Substitutions in an antibody Fv directed at an AraC family regulator

The target was an AraC family transcriptional regulator from Fusicatenibacter, possibly a single domain of it.

Target sequence: MIQDLAPKTESDDTPRKIMAYINEHYGDSSLSVTSASEAFSMSSSYLSTYFKKHLDVTFSKYLEGLRIEKACELIRNSDLNIEAIAAEVGYTNSLSFRRAFKKVMGMPPSSYR

Starting Fv, numbered sequentially along each chain: VH: QVQLVQSGGGLVKPGGSLRLSCAASGFTFGNYSMSWIRQAPGKGLEWVSDISDDGSSTEYADFVKGRLTISRDNVKNSMYLHMNSLRVEDTAVYYCARGKTLLDVWGQGTLVTVSA VL: EIVMTQSPGTLSLSPGETATLSCRASQMVLKLFVAWYQQRRGQAPRLLIYGASIRHTDTPDRFRGSGSGTDFILTISRLEPEDFAVYYCQYAFGGLSTFGQGTKLEIK

All structures and binding changes described here were predicted by computation, and none was observed experimentally.

When VH S33A/VL I54V was introduced in round 1, the predicted complex was tighter, and the variant became the running best. Like serine, VH Ala33 in CDR-H1 lay against target Gly106 and bonded to it backbone to backbone, which requires no hydroxyl. VL Val54 in CDR-L2 stayed against target Arg76. Elsewhere, VH Lys100 reached target Gly106, VH Tyr32 lost its hydrogen bond to target Ser111, and VH Leu102 left target Met107. These shifts did not clearly explain the gain.

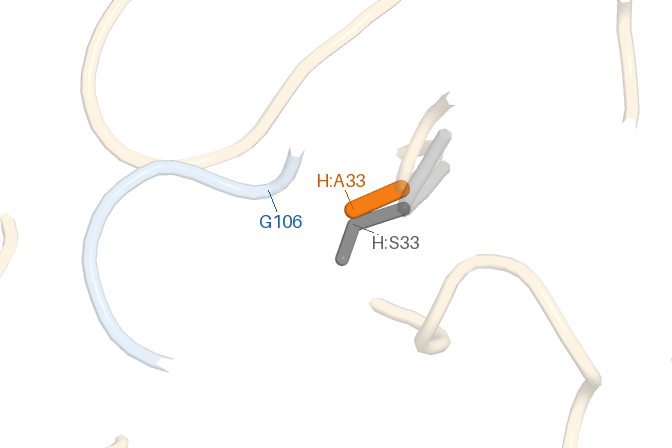
VH S33A beside target Gly106, with the old side chain gray, the new one orange and the target blue. Throughout, dashed lines are the polar contacts of just the one model drawn; a bond that most other predictions lack is treated as absent in the text.

If VL L30N/L32V was applied, in round 2, predicted binding fell sharply and the Fv could not be placed reliably. Both leucines, in CDR-L1, had rested on a target helix: Leu30 on Tyr62, Gly65 and Leu66, and Leu32 on Ile68, Glu69 and Cys72, as well as nearby Met105. Polar asparagine and shorter valine probably covered this largely nonpolar surface poorly.

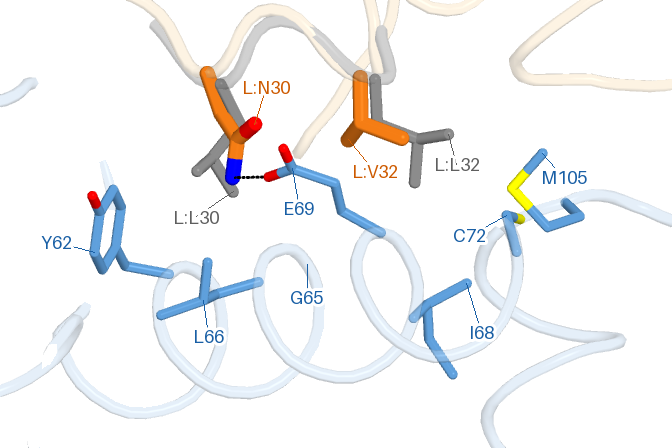
VL L30N/L32V with target Tyr62, Leu66, Ile68 and Met105.

Following VH A33S/VL F33D in round 3, the modelled complex was far less stable and its arrangement uncertain. Serine had been accommodated at VH 33 in the starting design, so suspicion fell on the aspartate, which put a charge where VL Phe33 in CDR-L1 had covered target Gly65 and Val104.

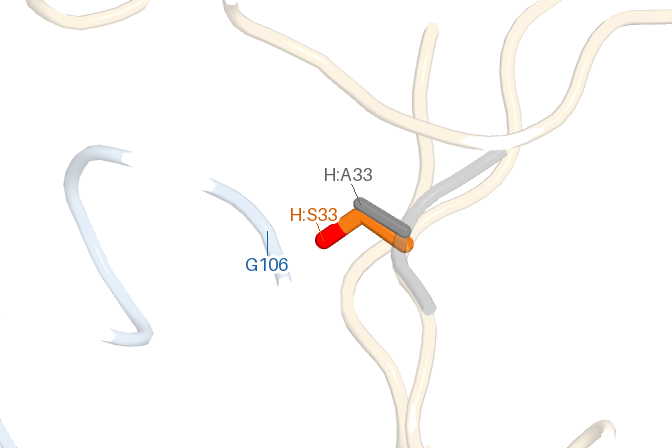
VH A33S beside target Gly106.

When VL L30K/L32D was introduced in round 4, the predicted complex was much weaker, with no dependable orientation. Charging both leucine positions probably made them costly to bury, and VL Asp32 may also have been repelled by target Glu69.

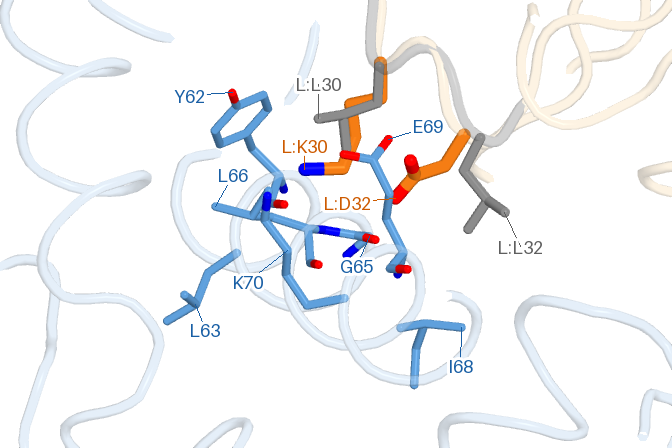
VL L30K/L32D laid onto the earlier pose, with target Tyr62, Leu66, Ile68 and Glu69.

If VH Y32F/VL L30Y was applied, in round 5, computed binding dropped steeply and no trustworthy placement emerged. Phenylalanine preserved the CDR-H1 ring that had touched target Met107. The more drastic change, and likelier cause, was a bulky tyrosine where VL Leu30 had fitted against the target helix.

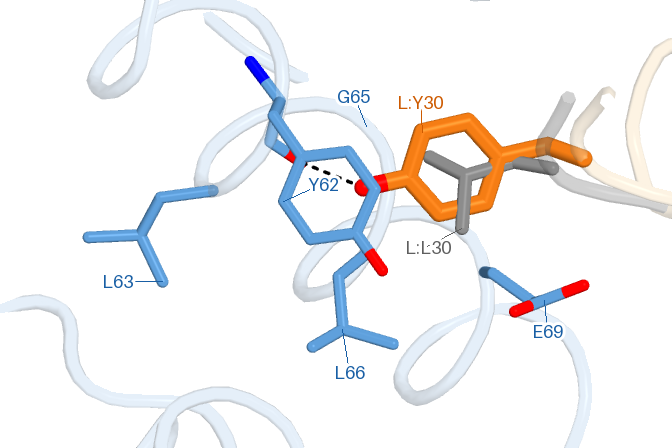
VL L30Y with target Tyr62, Gly65, Leu66 and Glu69.

Following VH K100P in round 6, the predicted complex was more stable, and this became the running best. VH Lys100 in CDR-H3 had touched target Gly106 and hydrogen-bonded to the backbone of target Lys103, whereas proline made no persistent contact. VH Tyr32 regained its bond to target Ser111, and VL Met28 left target Met19. Proline may have helped indirectly, by stiffening the loop or removing a positive charge near the target's lysines.

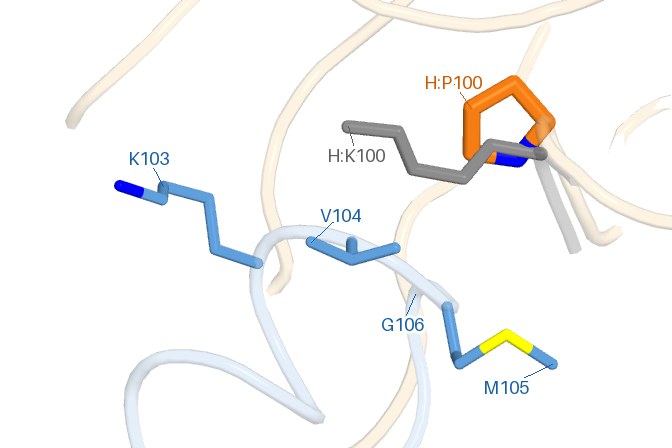
VH K100P with target Lys103, Val104, Met105 and Gly106.

When VH D53E/VL L30Y was introduced in round 7, the modelled complex was far weaker and could not be positioned with confidence. VH Asp53 in CDR-H2 had formed a salt bridge with target Lys102, and glutamate kept the charge on a longer side chain. Since VL L30Y also featured in round 5, crowding by tyrosine was the simpler interpretation.

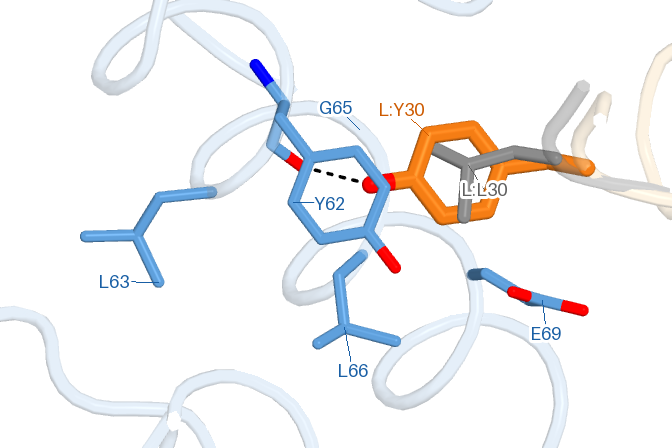
VL L30Y against target Tyr62, Gly65 and Leu66.

If VH T101Y/VL F33I was applied, in round 8, predicted binding went down heavily. In CDR-H3, VH Tyr101 still touched target Met105 but lacked threonine's hydrogen bond to the target Val104 backbone. VL Ile33 failed to keep phenylalanine's hold on target Gly65 and Val104, and VL Leu32 lost target Cys72. Although VH Leu102 gained target Met105 and Tyr112, the loosening of CDR-L1 apparently counted for more.

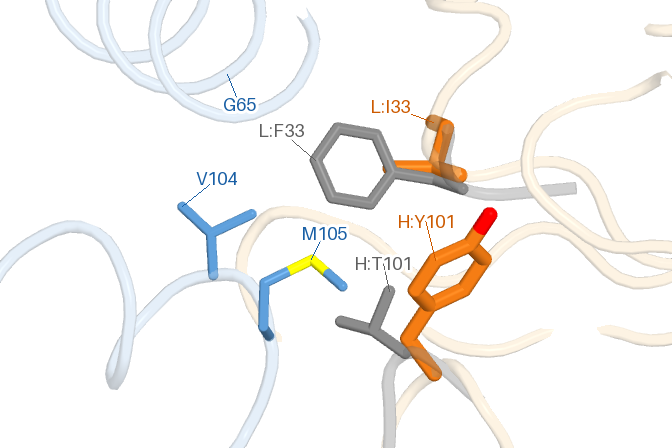
VH T101Y/VL F33I with target Gly65, Val104 and Met105.

Following VL L30I/F33M in round 9, the computed complex was much less stable and its geometry unresolved. Both replacements were hydrophobic, but isoleucine branches nearer the backbone than leucine, and methionine lacks a flat ring. The surface around target Gly65 therefore seemed to demand a particular shape at one or both positions.

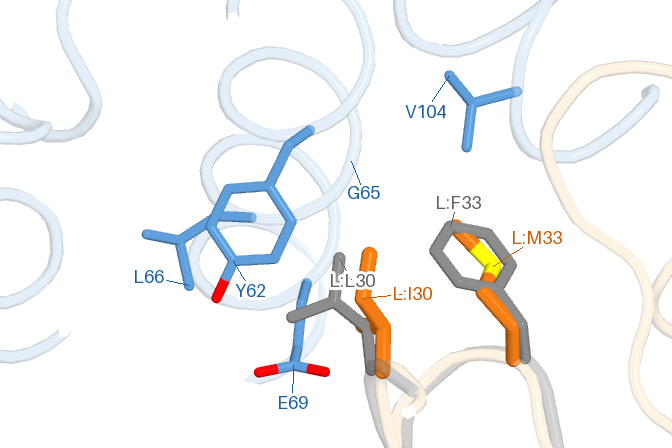
VL L30I/F33M laid onto the earlier pose, with target Tyr62, Gly65, Leu66 and Val104.

When VH L102F was introduced in round 10, the predicted complex was about as tight as the running best, which was kept. Leucine at this CDR-H3 position had touched target Met107, and the larger ring extended to target Met105 and Tyr112 as well. VH Tyr32 lost its bond to target Ser111, perhaps offsetting the added nonpolar contact.

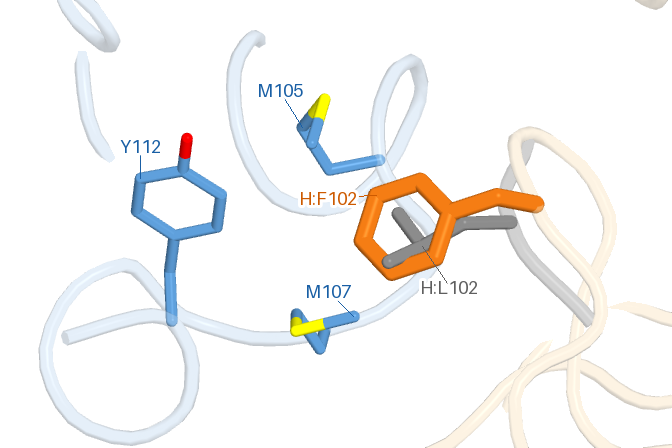
VH L102F with target Met105, Met107 and Tyr112.

If VH G99F was applied, in round 11, modelled binding declined sharply. VH Gly99 in CDR-H3 had only grazed target Met105 and Gly106, while phenylalanine pressed against both and against target Met107. However, VH Thr101 lost its bond to target Val104 and its contact with target Met105, and VH Tyr32 lost its bond to target Ser111. The ring appeared to displace its neighbours from a site with little spare room.

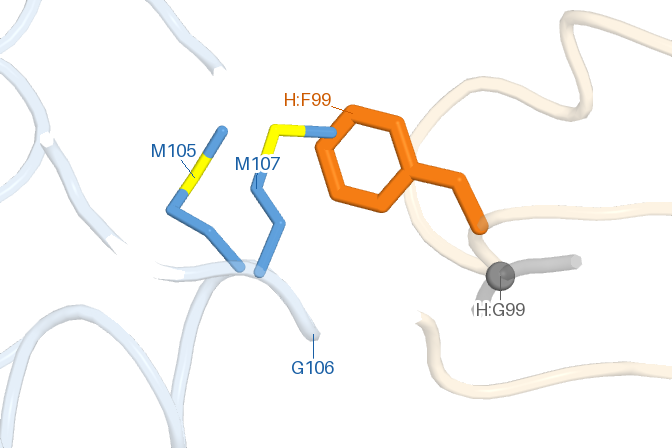
VH G99F with target Met105, Gly106 and Met107.

Following VH Y32N/VL K31H in round 12, the predicted complex was far less stable. VH Tyr32 had lain on target Met107 and bonded to Ser111, but asparagine merely brushed target Gly106 and Met107. Its neighbours, VH Asn31 and Ala33, lost their packing on target Pro108 and Gly106, respectively. VL His31 in CDR-L1 kept the backbone bond to target Glu69 and also leaned on that residue. New contacts from VH Leu102 to target Tyr112 and from VL Gln27 to the target Leu55 backbone did not compensate, and the missing tyrosine ring was the likelier cause.

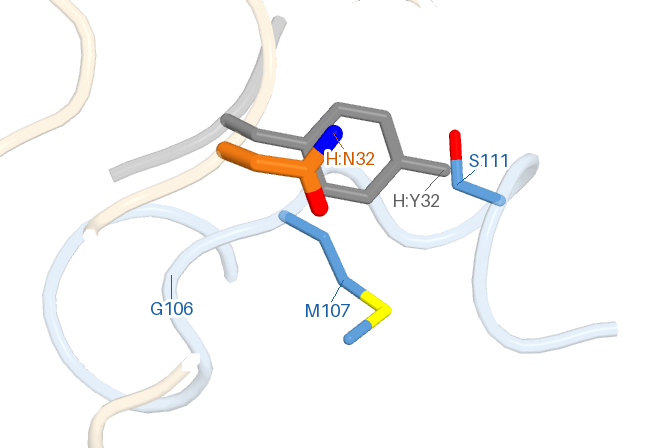
VH Y32N with target Gly106, Met107 and Ser111.

When VH T101V/L102I was introduced in round 13, the predicted complex was tighter, giving a new running best. VH Val101 gave up the hydrogen bond to target Val104 but stayed on target Met105, while VH Ile102 moved from target Met107 to Met105 and Tyr112. Compact, branched hydrophobic residues seemed to suit this methionine-rich patch, although the two contributions could not be separated.

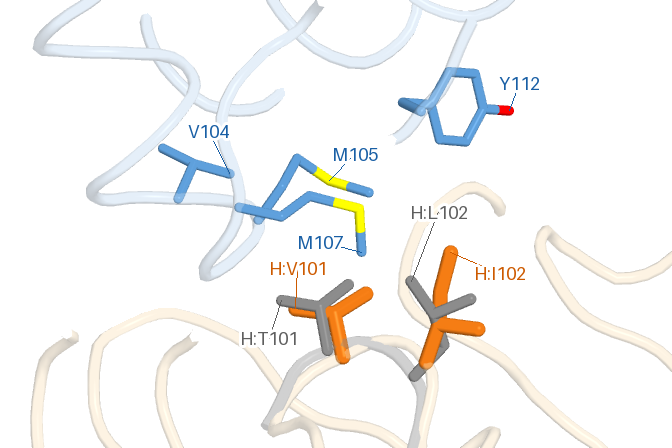
VH T101V/L102I with target Val104, Met105, Met107 and Tyr112.

If VL K31S/G94N was applied, in round 14, computed binding stayed essentially flat, and the variant was not retained. VL Ser31 preserved the bond to target Glu69, consistent with a contact made through the binder's backbone. VL Asn94 in CDR-L3 settled against target Lys61, which glycine had scarcely reached, while VL Gln27 lost a hydrogen bond to the target Asp56 backbone.

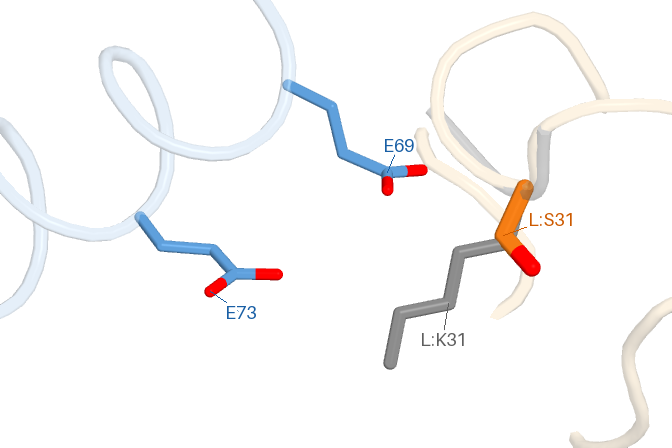
VL K31S with target Glu69 and Glu73.

Following VH V101T/VL F93V in round 15, the modelled complex was less stable. VH Thr101 restored the bond to target Val104, but VH Tyr32 lost its packing on target Ser111. VL Phe93 in CDR-L3 had spanned target Val57, Lys61 and Gly65, whereas valine only skimmed Lys61. The uncovered surface plausibly mattered, though the return to threonine may have contributed.

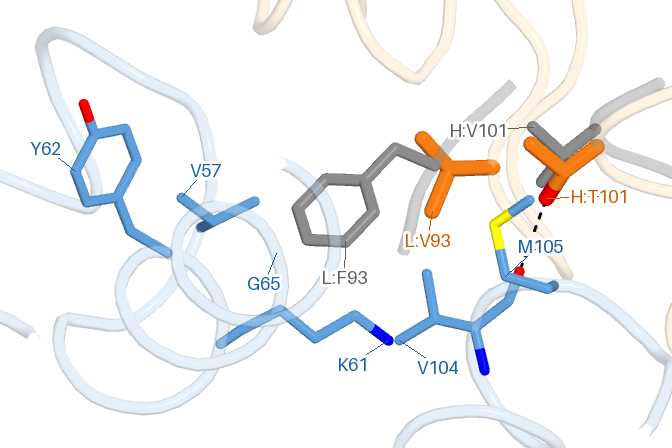
VH V101T/VL F93V with target Val57, Lys61, Gly65, Val104 and Met105.

When VH A33S/VL F93S was introduced in round 16, the predicted complex was much weaker and lacked a credible pose. With serine previously tolerated at VH 33, the probable cause was VL Ser93, too small and polar to replace a ring lying across target Val57 and Gly65.

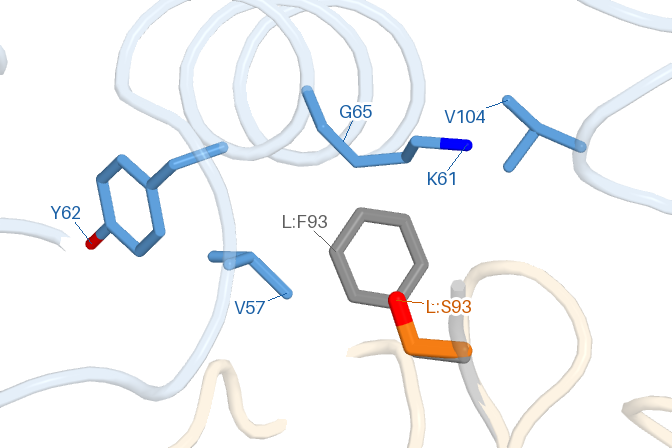
VL F93S laid onto the earlier pose, with target Val57, Lys61 and Gly65.

If VH I102L/VL L30I was applied, in round 17, predicted binding fell steeply. VH Leu102 left target Met105 and Tyr112 and only approached target Arg76 and Arg113. VL Ile30 retained no lasting contact with the helix, VL Gln27 lost its bond to target Asp56, and VL Phe93 lost target Val57. Because earlier designs had accommodated VH Leu102, altered branching at VL 30 was the stronger suspect.

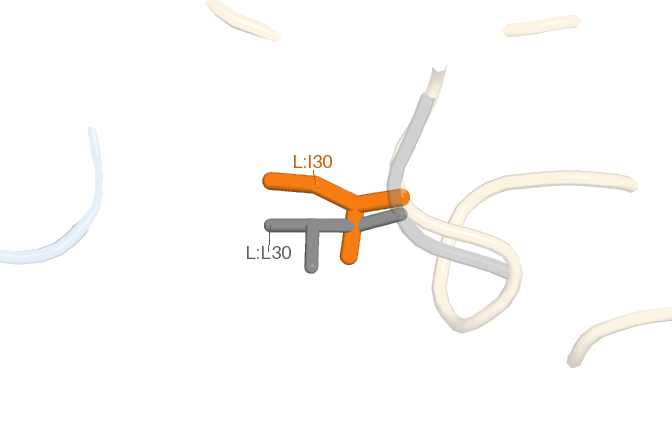
VL L30I with the old binder laid onto the new pose, where no target residue is close enough to be drawn.

Following VL F33W in round 18, the computed complex was far less stable. Tryptophan lost phenylalanine's contact with target Val104 and only glanced off target Val57, Tyr62 and Gly65. VH Val101 left target Met105, VL Phe93 left target Gly65, and VL Glu1 lost its bond to target Asp56, although VL Met28 reached target Met19. The larger ring was probably too big for the site.

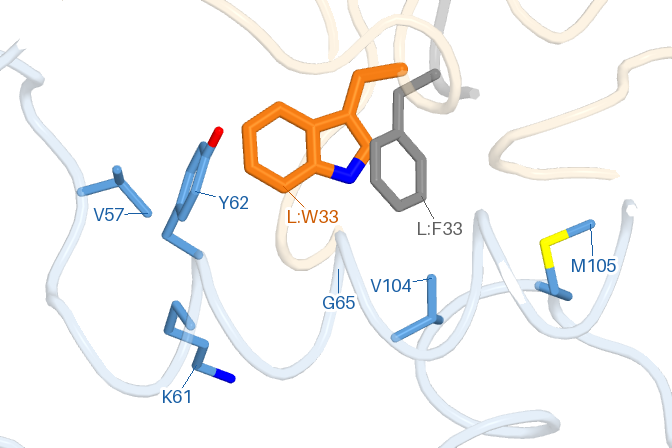
VL F33W with target Val57, Tyr62, Gly65, Val104 and Met105.

The best design overall was that of round 13, carrying VH S33A/K100P/T101V/L102I and VL I54V. Its interface was modelled with confidence, and it was predicted to bind far better than the starting Fv.

Final sequence: VH: QVQLVQSGGGLVKPGGSLRLSCAASGFTFGNYAMSWIRQAPGKGLEWVSDISDDGSSTEYADFVKGRLTISRDNVKNSMYLHMNSLRVEDTAVYYCARGPVILDVWGQGTLVTVSA VL: EIVMTQSPGTLSLSPGETATLSCRASQMVLKLFVAWYQQRRGQAPRLLIYGASVRHTDTPDRFRGSGSGTDFILTISRLEPEDFAVYYCQYAFGGLSTFGQGTKLEIK

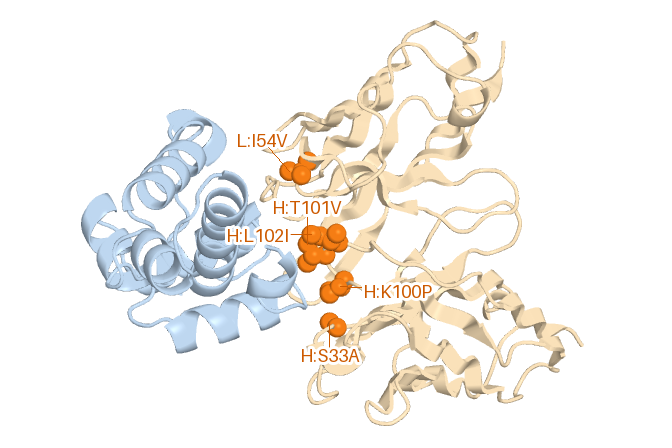
The whole final complex, with the target pale blue, the binder pale orange and side chains that differ from the start as orange spheres.

The predictions favored closely fitted hydrophobic cover of the target surface around Gly65, Val104 and Met105, supplied by leucines at VL 30 and 32 and phenylalanines at VL 33 and 93. Every variant altering these positions fared worse, though only VL F33W was tested alone. Along target Met105 to Tyr112, they favored tyrosine at VH 32, small residues at VH 33 and 99, proline at VH 100, and the nonpolar pair VH Val101 and Ile102. VH Asp53 retained its salt bridge to target Lys102, while VL 31 and 94 appeared more permissive. The changes to avoid, by these predictions, were polar or charged residues at the light-chain hydrophobic positions, a different shape at VL 30, loss of the ring at VH 32 or VL 93, and added bulk at VH 99 or VL 33.